# Nanobody replacements against a serine acetyltransferase

A histidine sits between two isoleucines near the C-terminus of this Flavobacteriaceae serine acetyltransferase, a polar ring in a largely hydrophobic strand. The starting nanobody is modelled against that strand and nearby loops.

Target sequence: MLISQIIKAAKQNSNFKGKIVVCNYVFMRYFRIRMNNIFTKILFSPVIILYKFITDFLLKCEIPASTVIGEGLVIHHATGLVLNNKVVVGKNVTLKHNTTIGNKESLEGEDLGSPVIGNNVLIGPHSIIIGPIIIGDNAIIGAGSVVVKDVLPYTVVAGNPAKVIHILNKK

Starting nanobody: QLQLVESGGGLVQAGGSMRLSCAASGSFGRYTWGWHRQAPGKQRELVAAISVGRTAYDDSVKGRFTISRDNTKNTVYLQMNSLKVEDTAVYYCARENYYGGSLYRYWGQGTQVTVSS

Here is the predicted structure of the unmutated complex.
């Protein structure tokens, strides 16, 4: 139910800006997935426009309405967060400010693909995650990392370019 | 209390093999263990890591190096095959723990590996 999903998102996000972004994403997404014909596209477009105004214009947080994000999203500080519309984000992911998750293009301008973020991933602030790569479940992306290769599940990566700096024990 | 003693380093010809050992005198069980290396003038970098049931390798050593553990001997091994001159470094064993958002490491003294052409 939409209201319970919004309340859950609000409780999961202690940071005020993150709370606003995630709650607005959940609300907007309910209508976005129901834009199946010309009538619903016209009727629900104001919801999408309001979402973009609040998140993109006011909060400087660019998460396209079409970006698929699993439940349990947590956002800290939000400002400068930029996701490409073809990025897929799993469940219970934490995103922090000034982070870019985007596609890779060839020299000729061809879209080579966008990242897939697994479940329970923590992405530190000031991270850059680019291209057709997979971030495995339970991985941790250290602050300031540039990630251009796949990240194995249960690993900690950091640096530019990011390298494995530790592996986590499964709980 | 915890002591990490690396052994097995030395001089080896390019293309050769060598096995490093790291004997631990303290708690061994559920920690992550890593082999790191530091070439002259460079920063120390992770080469291979092992946890309970999982391993990870730096891209430069995948397929050539194998990390393993023997829980009965409290020892971590690094089998290094197809050695290259660029593998020349001091190799350090570390016991690693990720706690409270921070990574804690206990280091051994290191063992020199020199690969000649």
């Amino acid at each position: 139910m939409l209201i319970s999903q919004i309340i859950k998102a609000a409780k999961q996000n202690s940071n005020f800006k993150g709370k606003i972004v995630v709650c607005n994403y959940v609300f907007m997404r309910y209508f976005r997935i129901r834009m199946n014909n010309i009538f619903t596209k016209i009727l629900f477009s104001p919801v999408i426009i309001l979402y973009k105004f609040i998140t993109d214009f006011l909060l400087k947080c660019e998460i396209p309405a079409s970006t698929v994000i699993g439940e349990g999203l947590v956002i800290h500080h939000a400002t400068g967060l930029v996701l490409n519309n073809k990025v897929v984000v799993g469940k219970n992911v934490t995103l922090k400010h000034n982070t870019t998750i985007g596609n890779k293009e060839s020299l000729e301008g061809e879209d080579l693909g966008s990242p897939v973020i697994g479940n329970n991933v923590l992405i530190g602030p000031h991270s850059i995650i680019i291209g057709p790569i997979i971030i495995g479940d339970n991985a941790i992306i250290g602050a300031g990392s540039v990630v251009v290769k796949d990240v194995l599940p249960y690993t900690v990566v950091a640096g530019n370019p990011a390298k494995v700096i530790h592996i986590l024990n499964k709980k | 209390q915890l002591q990490l003693v690396e052994s097995g380093g030395g001089l080896v010809q390019a293309g050769g093999s060598m096995r490093l050992s790291c004997a631990a005198s303290g708690s061994f069980g559920r920690y992550t263990w890593g082999w790191h290396r530091q070439a002259p003038g460079k920063q120390r970098e992770l080469v291979a890591a092992i946890s309970v049931g999982r391993t990870a390798y730096d891209d430069s050593v995948k397929g050539r190096f194998t990390i393993s553990r023997d829980n009965t001997k409290n020892t971590v091994y690094l089998q290094m095959n197809s050695l290259k001159v660029e593998d020349t470094a001091v190799y350090y064993c570390a016991r690693e723990n990720y706690y409270g958002g921070s990574l804690y490491r206990y280091w051994g003294q290191g063992t020199q590996v020199t690969v000649s052409s």

All structures and binding changes here are computed, not measured. Numbering is sequential along each chain, without an antibody scheme. Target residues are labelled as such, and all others are the binder's. Each trial modifies the reference, the best design so far, and is compared with it.

## E96->L/Y98->H

In CDR3, E96 hydrogen-bonds to target H166, and Y98 touches target I140 and L168. What do leucine and histidine do here?

Prediction: The pair is far inferior by the score, with no reliable pose. Losing either the hydrogen bond or tyrosine's packing could be responsible.

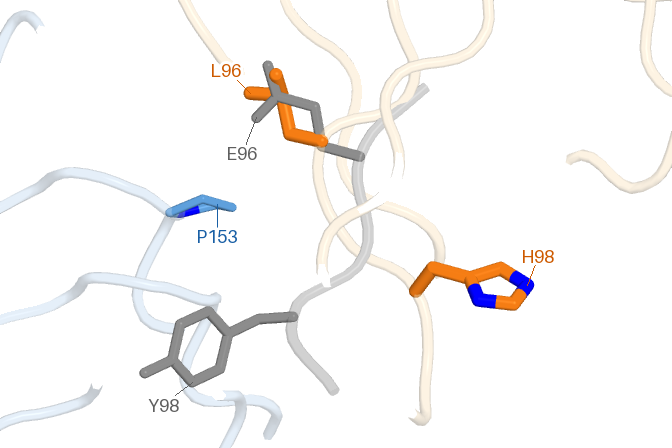
E96->L/Y98->H near target P153, with the old binder overlaid on the new pose, old side chains gray, new ones orange and target residues blue. Here and below, any dashes link polar atoms that lie close in one sampled model; the text counts only contacts that most of the models share.

## A56->Y

A56 in CDR2 touches target I167. How does a much larger tyrosine fare?

Prediction: Modelled binding strengthens greatly, and this becomes the reference. Y56 spans target V164 and I167, probably covering hydrophobic surface that alanine cannot. R54 gains hydrogen bonds to the target backbone at P153 and Y154, while D58 loses its salt bridge to target K163.

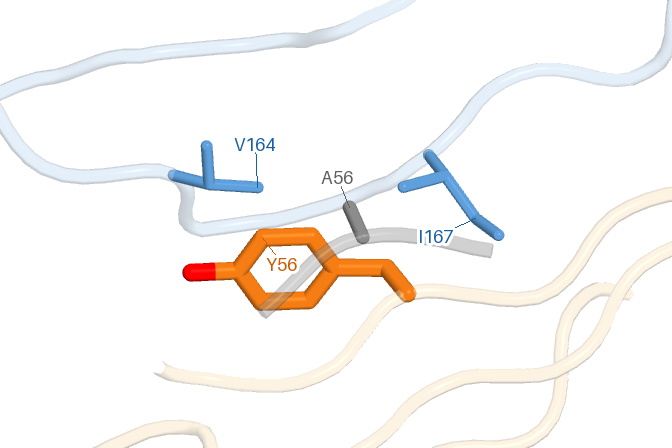
A56->Y with target V164 and I167.

## Y98->R

Y98 now rests against target I140, V156 and L168. What happens with arginine?

Prediction: Binding is expected to weaken sharply. No dependable pose emerges, but a charge probably suits this nonpolar patch poorly.

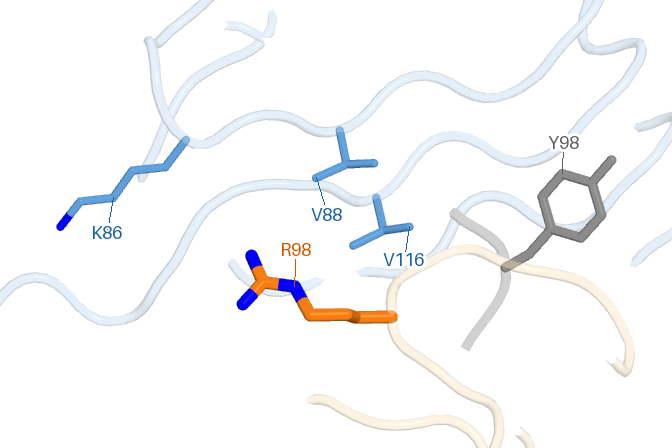
Y98->R near target K86, V88 and V116, with the old binder overlaid on the new pose.

## R105->E

R105 in CDR3 hydrogen-bonds to the backbone of target I165. What follows from reversing its charge?

Prediction: By the score, the variant is far inferior, and its placement is uncertain. Glutamate cannot donate that hydrogen bond, which may explain the loss.

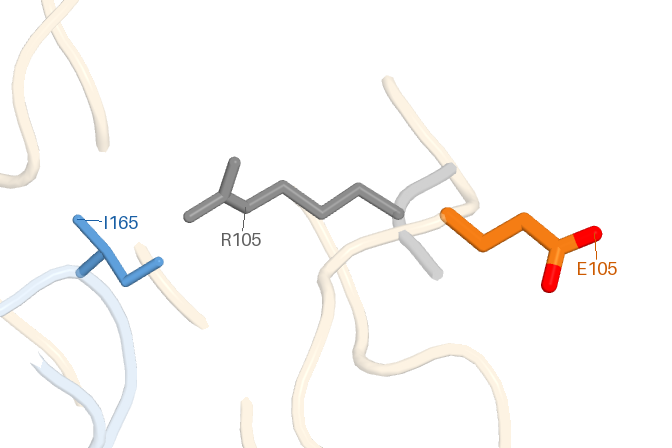
R105->E with target I165.

## W33->M/G53->D

Neither W33 in CDR1 nor G53 in CDR2 steadily contacts the target. Does replacing them matter?

Prediction: The pair is superior by the score and becomes the reference. M33 makes no steady contact, while D53 lies against target K170. Their opposite charges may help, but neither replacement can be credited alone.

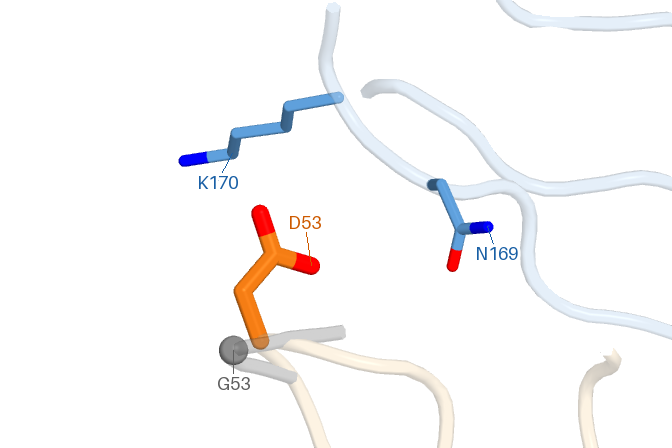
G53->D with target N169 and K170.

## R105->L

R105 bonds to the backbone of target I165, a hydrophobic residue. Can leucine serve here?

Prediction: Computed binding weakens greatly, without a trustworthy pose. The position seems to need a polar group for the backbone, despite its greasy surroundings.

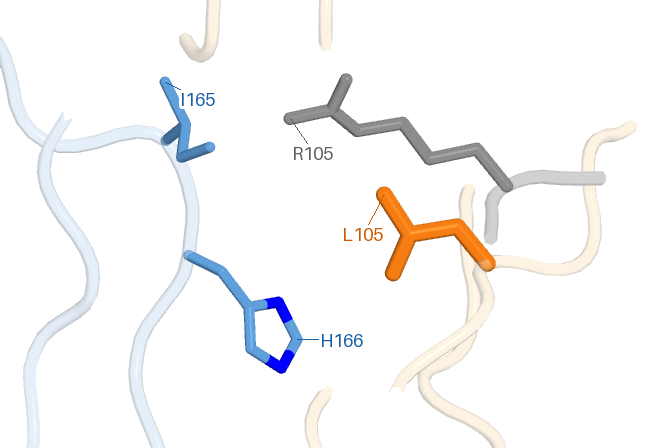
R105->L with target I165 and H166.

## Y56->L

Y56 covers target V164 and I167. How does an aliphatic side chain compare?

Prediction: Leucine is far inferior by the score. It touches the same two residues, so tyrosine's broad ring probably covers them more fully.

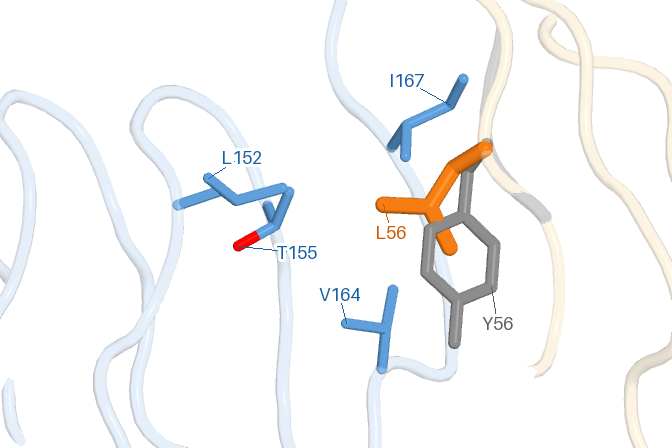
Y56->L with target L152, T155, V164 and I167.

## T32->N/V52->W

T32 in CDR1 touches target H166 and bonds to the backbone of target I167. V52 in CDR2 meets target N169 through packing and a backbone hydrogen bond. What do larger residues bring?

Prediction: A large weakening of binding is predicted. N32 keeps threonine's contacts, but W52 loses the hydrogen bond and D53 leaves target K170. Tryptophan may displace the loop, though its effect is not isolated.

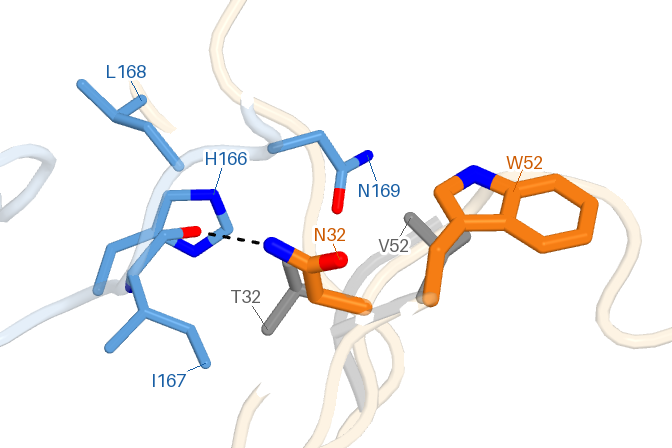
T32->N/V52->W with target H166, I167, L168 and N169.

## Y98->D

Y98 contacts target I140, V156 and L168. How does a short acidic residue fare?

Prediction: Aspartate is far inferior by the score. It holds no steady contact, probably because burying its charge is costly, and R105 loses its hydrogen bond. A new salt bridge from E45 to target K163 does not compensate.

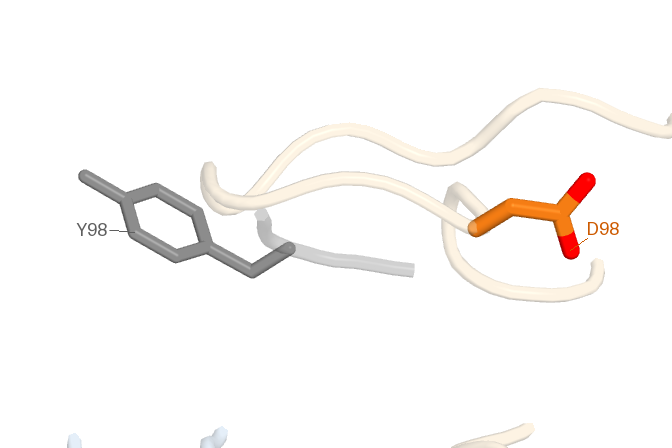
Y98->D, with the old binder overlaid on the new pose.

## R54->E/R105->E

R54 in CDR2 bonds to the target backbone at Y154 and L168, as R105 does at target I165. What if both become glutamate?

Prediction: Modelled binding is much weaker, and no pose is convincing. R105->E was already damaging alone, so the share due to R54->E is unknown.

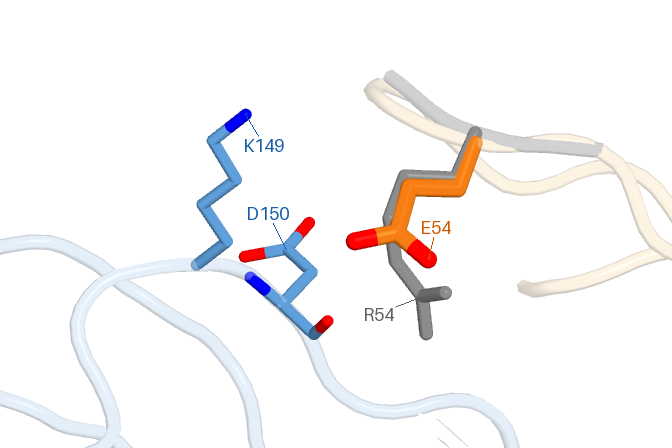
R54->E near target K149 and D150, with the old binder overlaid on the new pose.

## R105->F

Can an aromatic ring substitute for R105 and its bond to the backbone of target I165?

Prediction: Phenylalanine is predicted to weaken binding greatly. It leans on target H166 without making the hydrogen bond, and Y98 loses target I140 and V156. Packing apparently cannot replace this polar anchor.

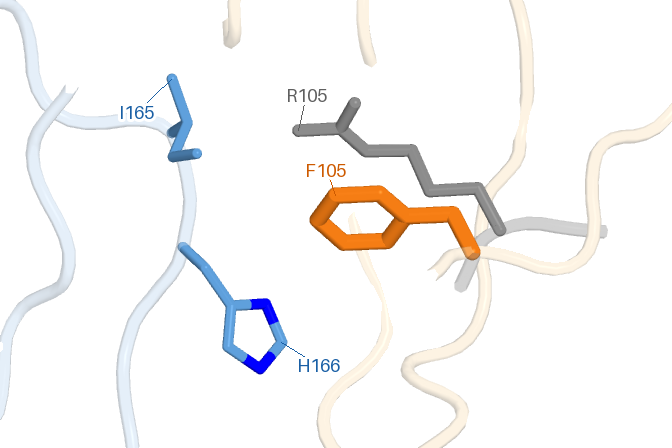
R105->F with target I165 and H166.

## T55->W/L103->S

T55 in CDR2 only grazes target I167, while L103 in CDR3 sits against target I165 and H166. What comes of enlarging one and shrinking the other?

Prediction: The result is far inferior by the score and cannot be placed reliably. Serine may sacrifice hydrophobic packing, or tryptophan may crowd CDR2.

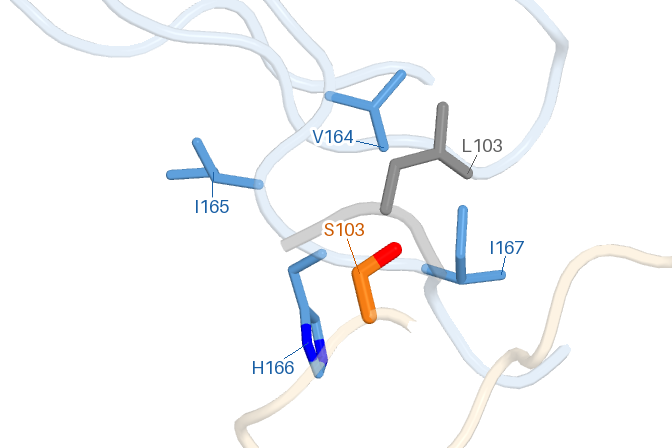
L103->S near target V164 to I167, with the old binder overlaid on the new pose.

## D53->H/R105->V

D53 touches target K170, and R105 bonds to the backbone of target I165. How do histidine and valine compare?

Prediction: They are inferior by the score. Neither holds a steady contact, and Y98 loses target L168. This fits the other R105 replacements, although the contacts do not explain the milder drop.

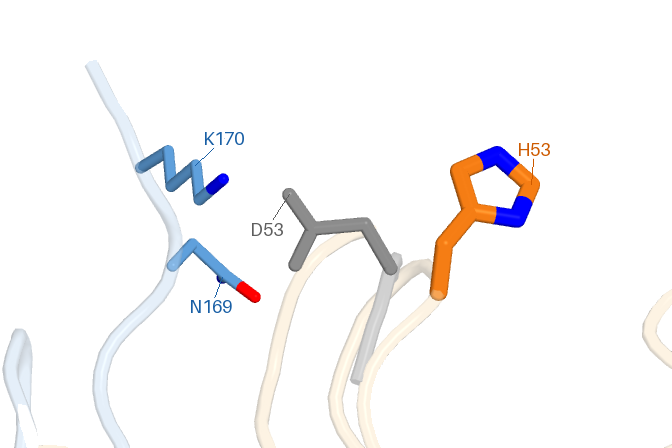
D53->H with target N169 and K170.

## Y98->F

Y98 lies on target I140, V156 and L168. Does its hydroxyl matter?

Prediction: Computed binding is about unchanged, and the reference keeps tyrosine. F98 retains all three contacts and adds target H166, suggesting that the ring does the work.

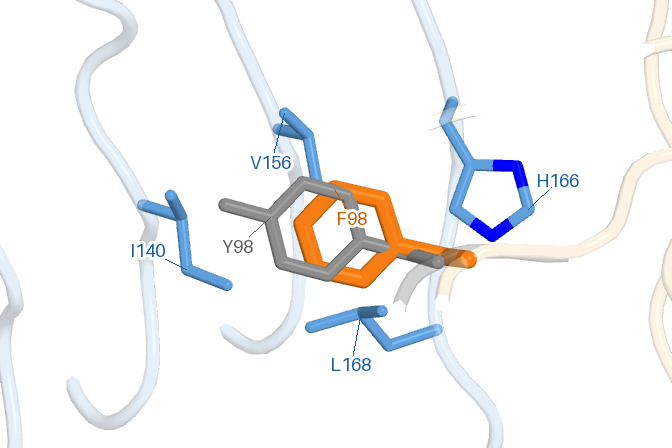
Y98->F with target I140, V156, H166 and L168.

## S51->Y/Y98->W

S51 in CDR2 touches target I167, and Y98 covers target I140, V156 and L168. What does extra bulk at both do?

Prediction: Binding is expected to be much weaker, and the pose is unresolved. Either side chain may be too large for its space.

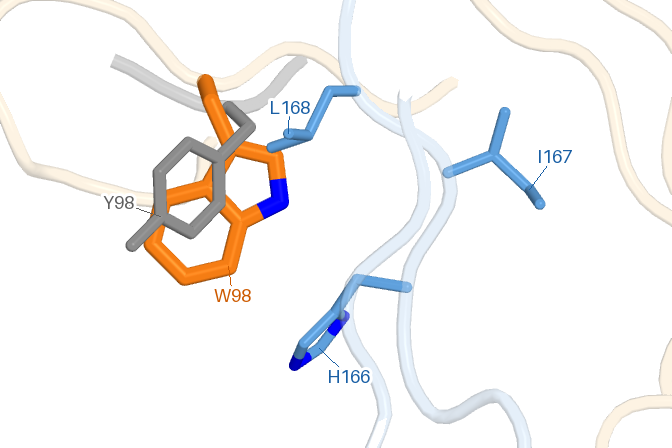
Y98->W near target H166, I167 and L168, with the old binder overlaid on the new pose.

## I50->W/Y56->T

I50 in CDR2 just brushes target I167, while Y56 spans target V164 and I167. What happens with tryptophan and threonine?

Prediction: By the score, this pair is far inferior, with no credible pose. Losing the ring at 56 is a plausible cause, though W50 could also disturb the loop.

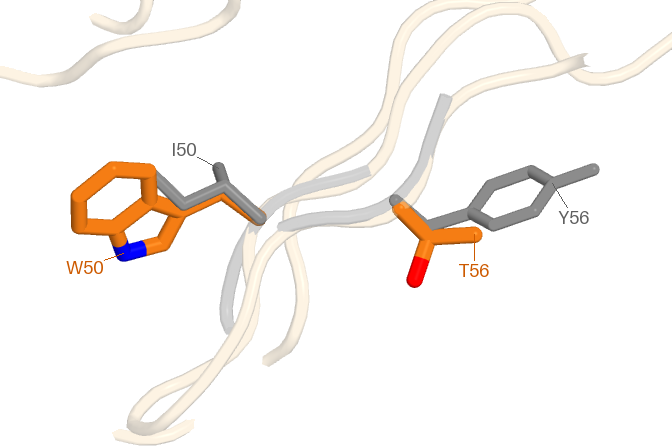
I50->W/Y56->T, with the old binder overlaid on the new pose.

## L103->F

L103 contacts target I165 and H166. How does a larger hydrophobic residue fare?

Prediction: Modelled binding weakens greatly. F103 keeps both contacts and adds target V156, while D53 leaves target K170. The contacts do not readily explain so large a loss.

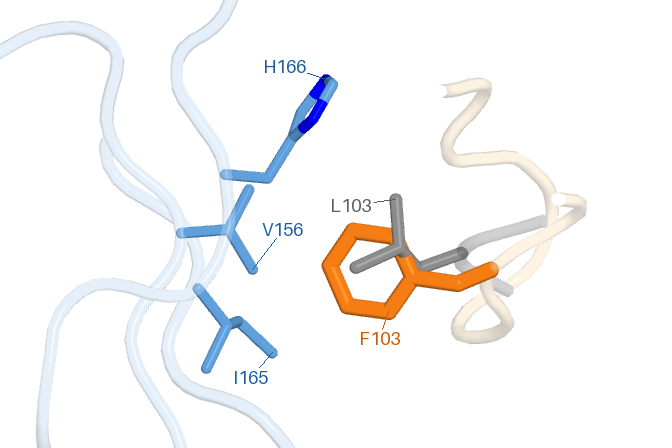
L103->F with target V156, I165 and H166.

## V52->N

V52 touches target N169 and makes a backbone hydrogen bond to it. What does a polar side chain change?

Prediction: The variant is about level by the score, so the reference stays. N52 preserves both interactions, suggesting that valine itself is not required. D53 loses target K170, so that contact appears dispensable.

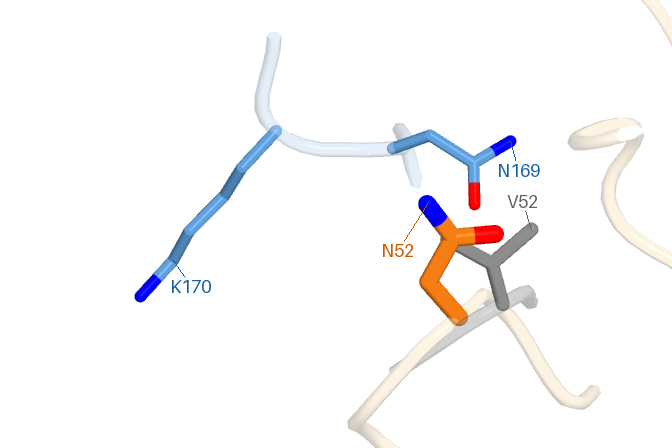
V52->N with target N169 and K170.

## A56->Y/W33->M/G53->D

The best design overall carries these three replacements. It is far superior to the start by the score, and its interface is predicted with moderate confidence.

Final nanobody: QLQLVESGGGLVQAGGSMRLSCAASGSFGRYTMGWHRQAPGKQRELVAAISVDRTYYDDSVKGRFTISRDNTKNTVYLQMNSLKVEDTAVYYCARENYYGGSLYRYWGQGTQVTVSS

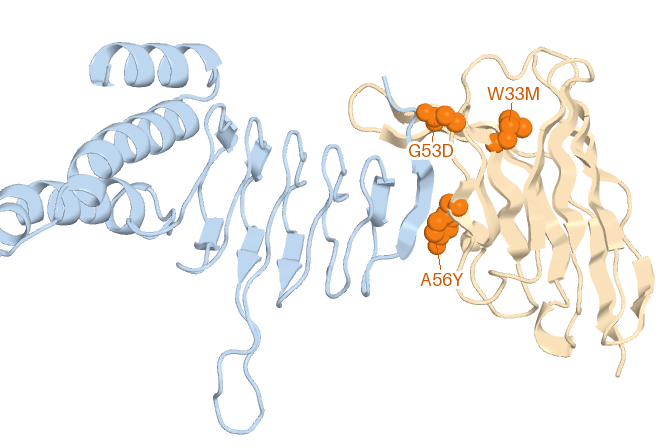
The final complex, with the target pale blue, the binder pale orange and the side chains of M33, D53 and Y56 as orange spheres.

## What this target wants from a binder

The predictions favor aromatic rings on two hydrophobic patches. Tyrosine at binder position 56 outperforms alanine and leucine over target V164 and I167. At 98, tyrosine or phenylalanine suits target I140, V156 and L168, whereas either charge fares badly.

They also favor hydrogen bonds to the target backbone. Every variant lacking R105 is inferior by the score. T32 and R54 make similar bonds, though neither is tested alone. Leucine is preferred to phenylalanine at 103, position 52 accepts valine or asparagine, and M33 and D53 are supported only as a pair.

The changes to avoid, by these predictions, are removing either ring, replacing R105 and adding bulk indiscriminately. Large aromatics at 50, 51, 52 or 55 all appear in much inferior variants, although always alongside another replacement.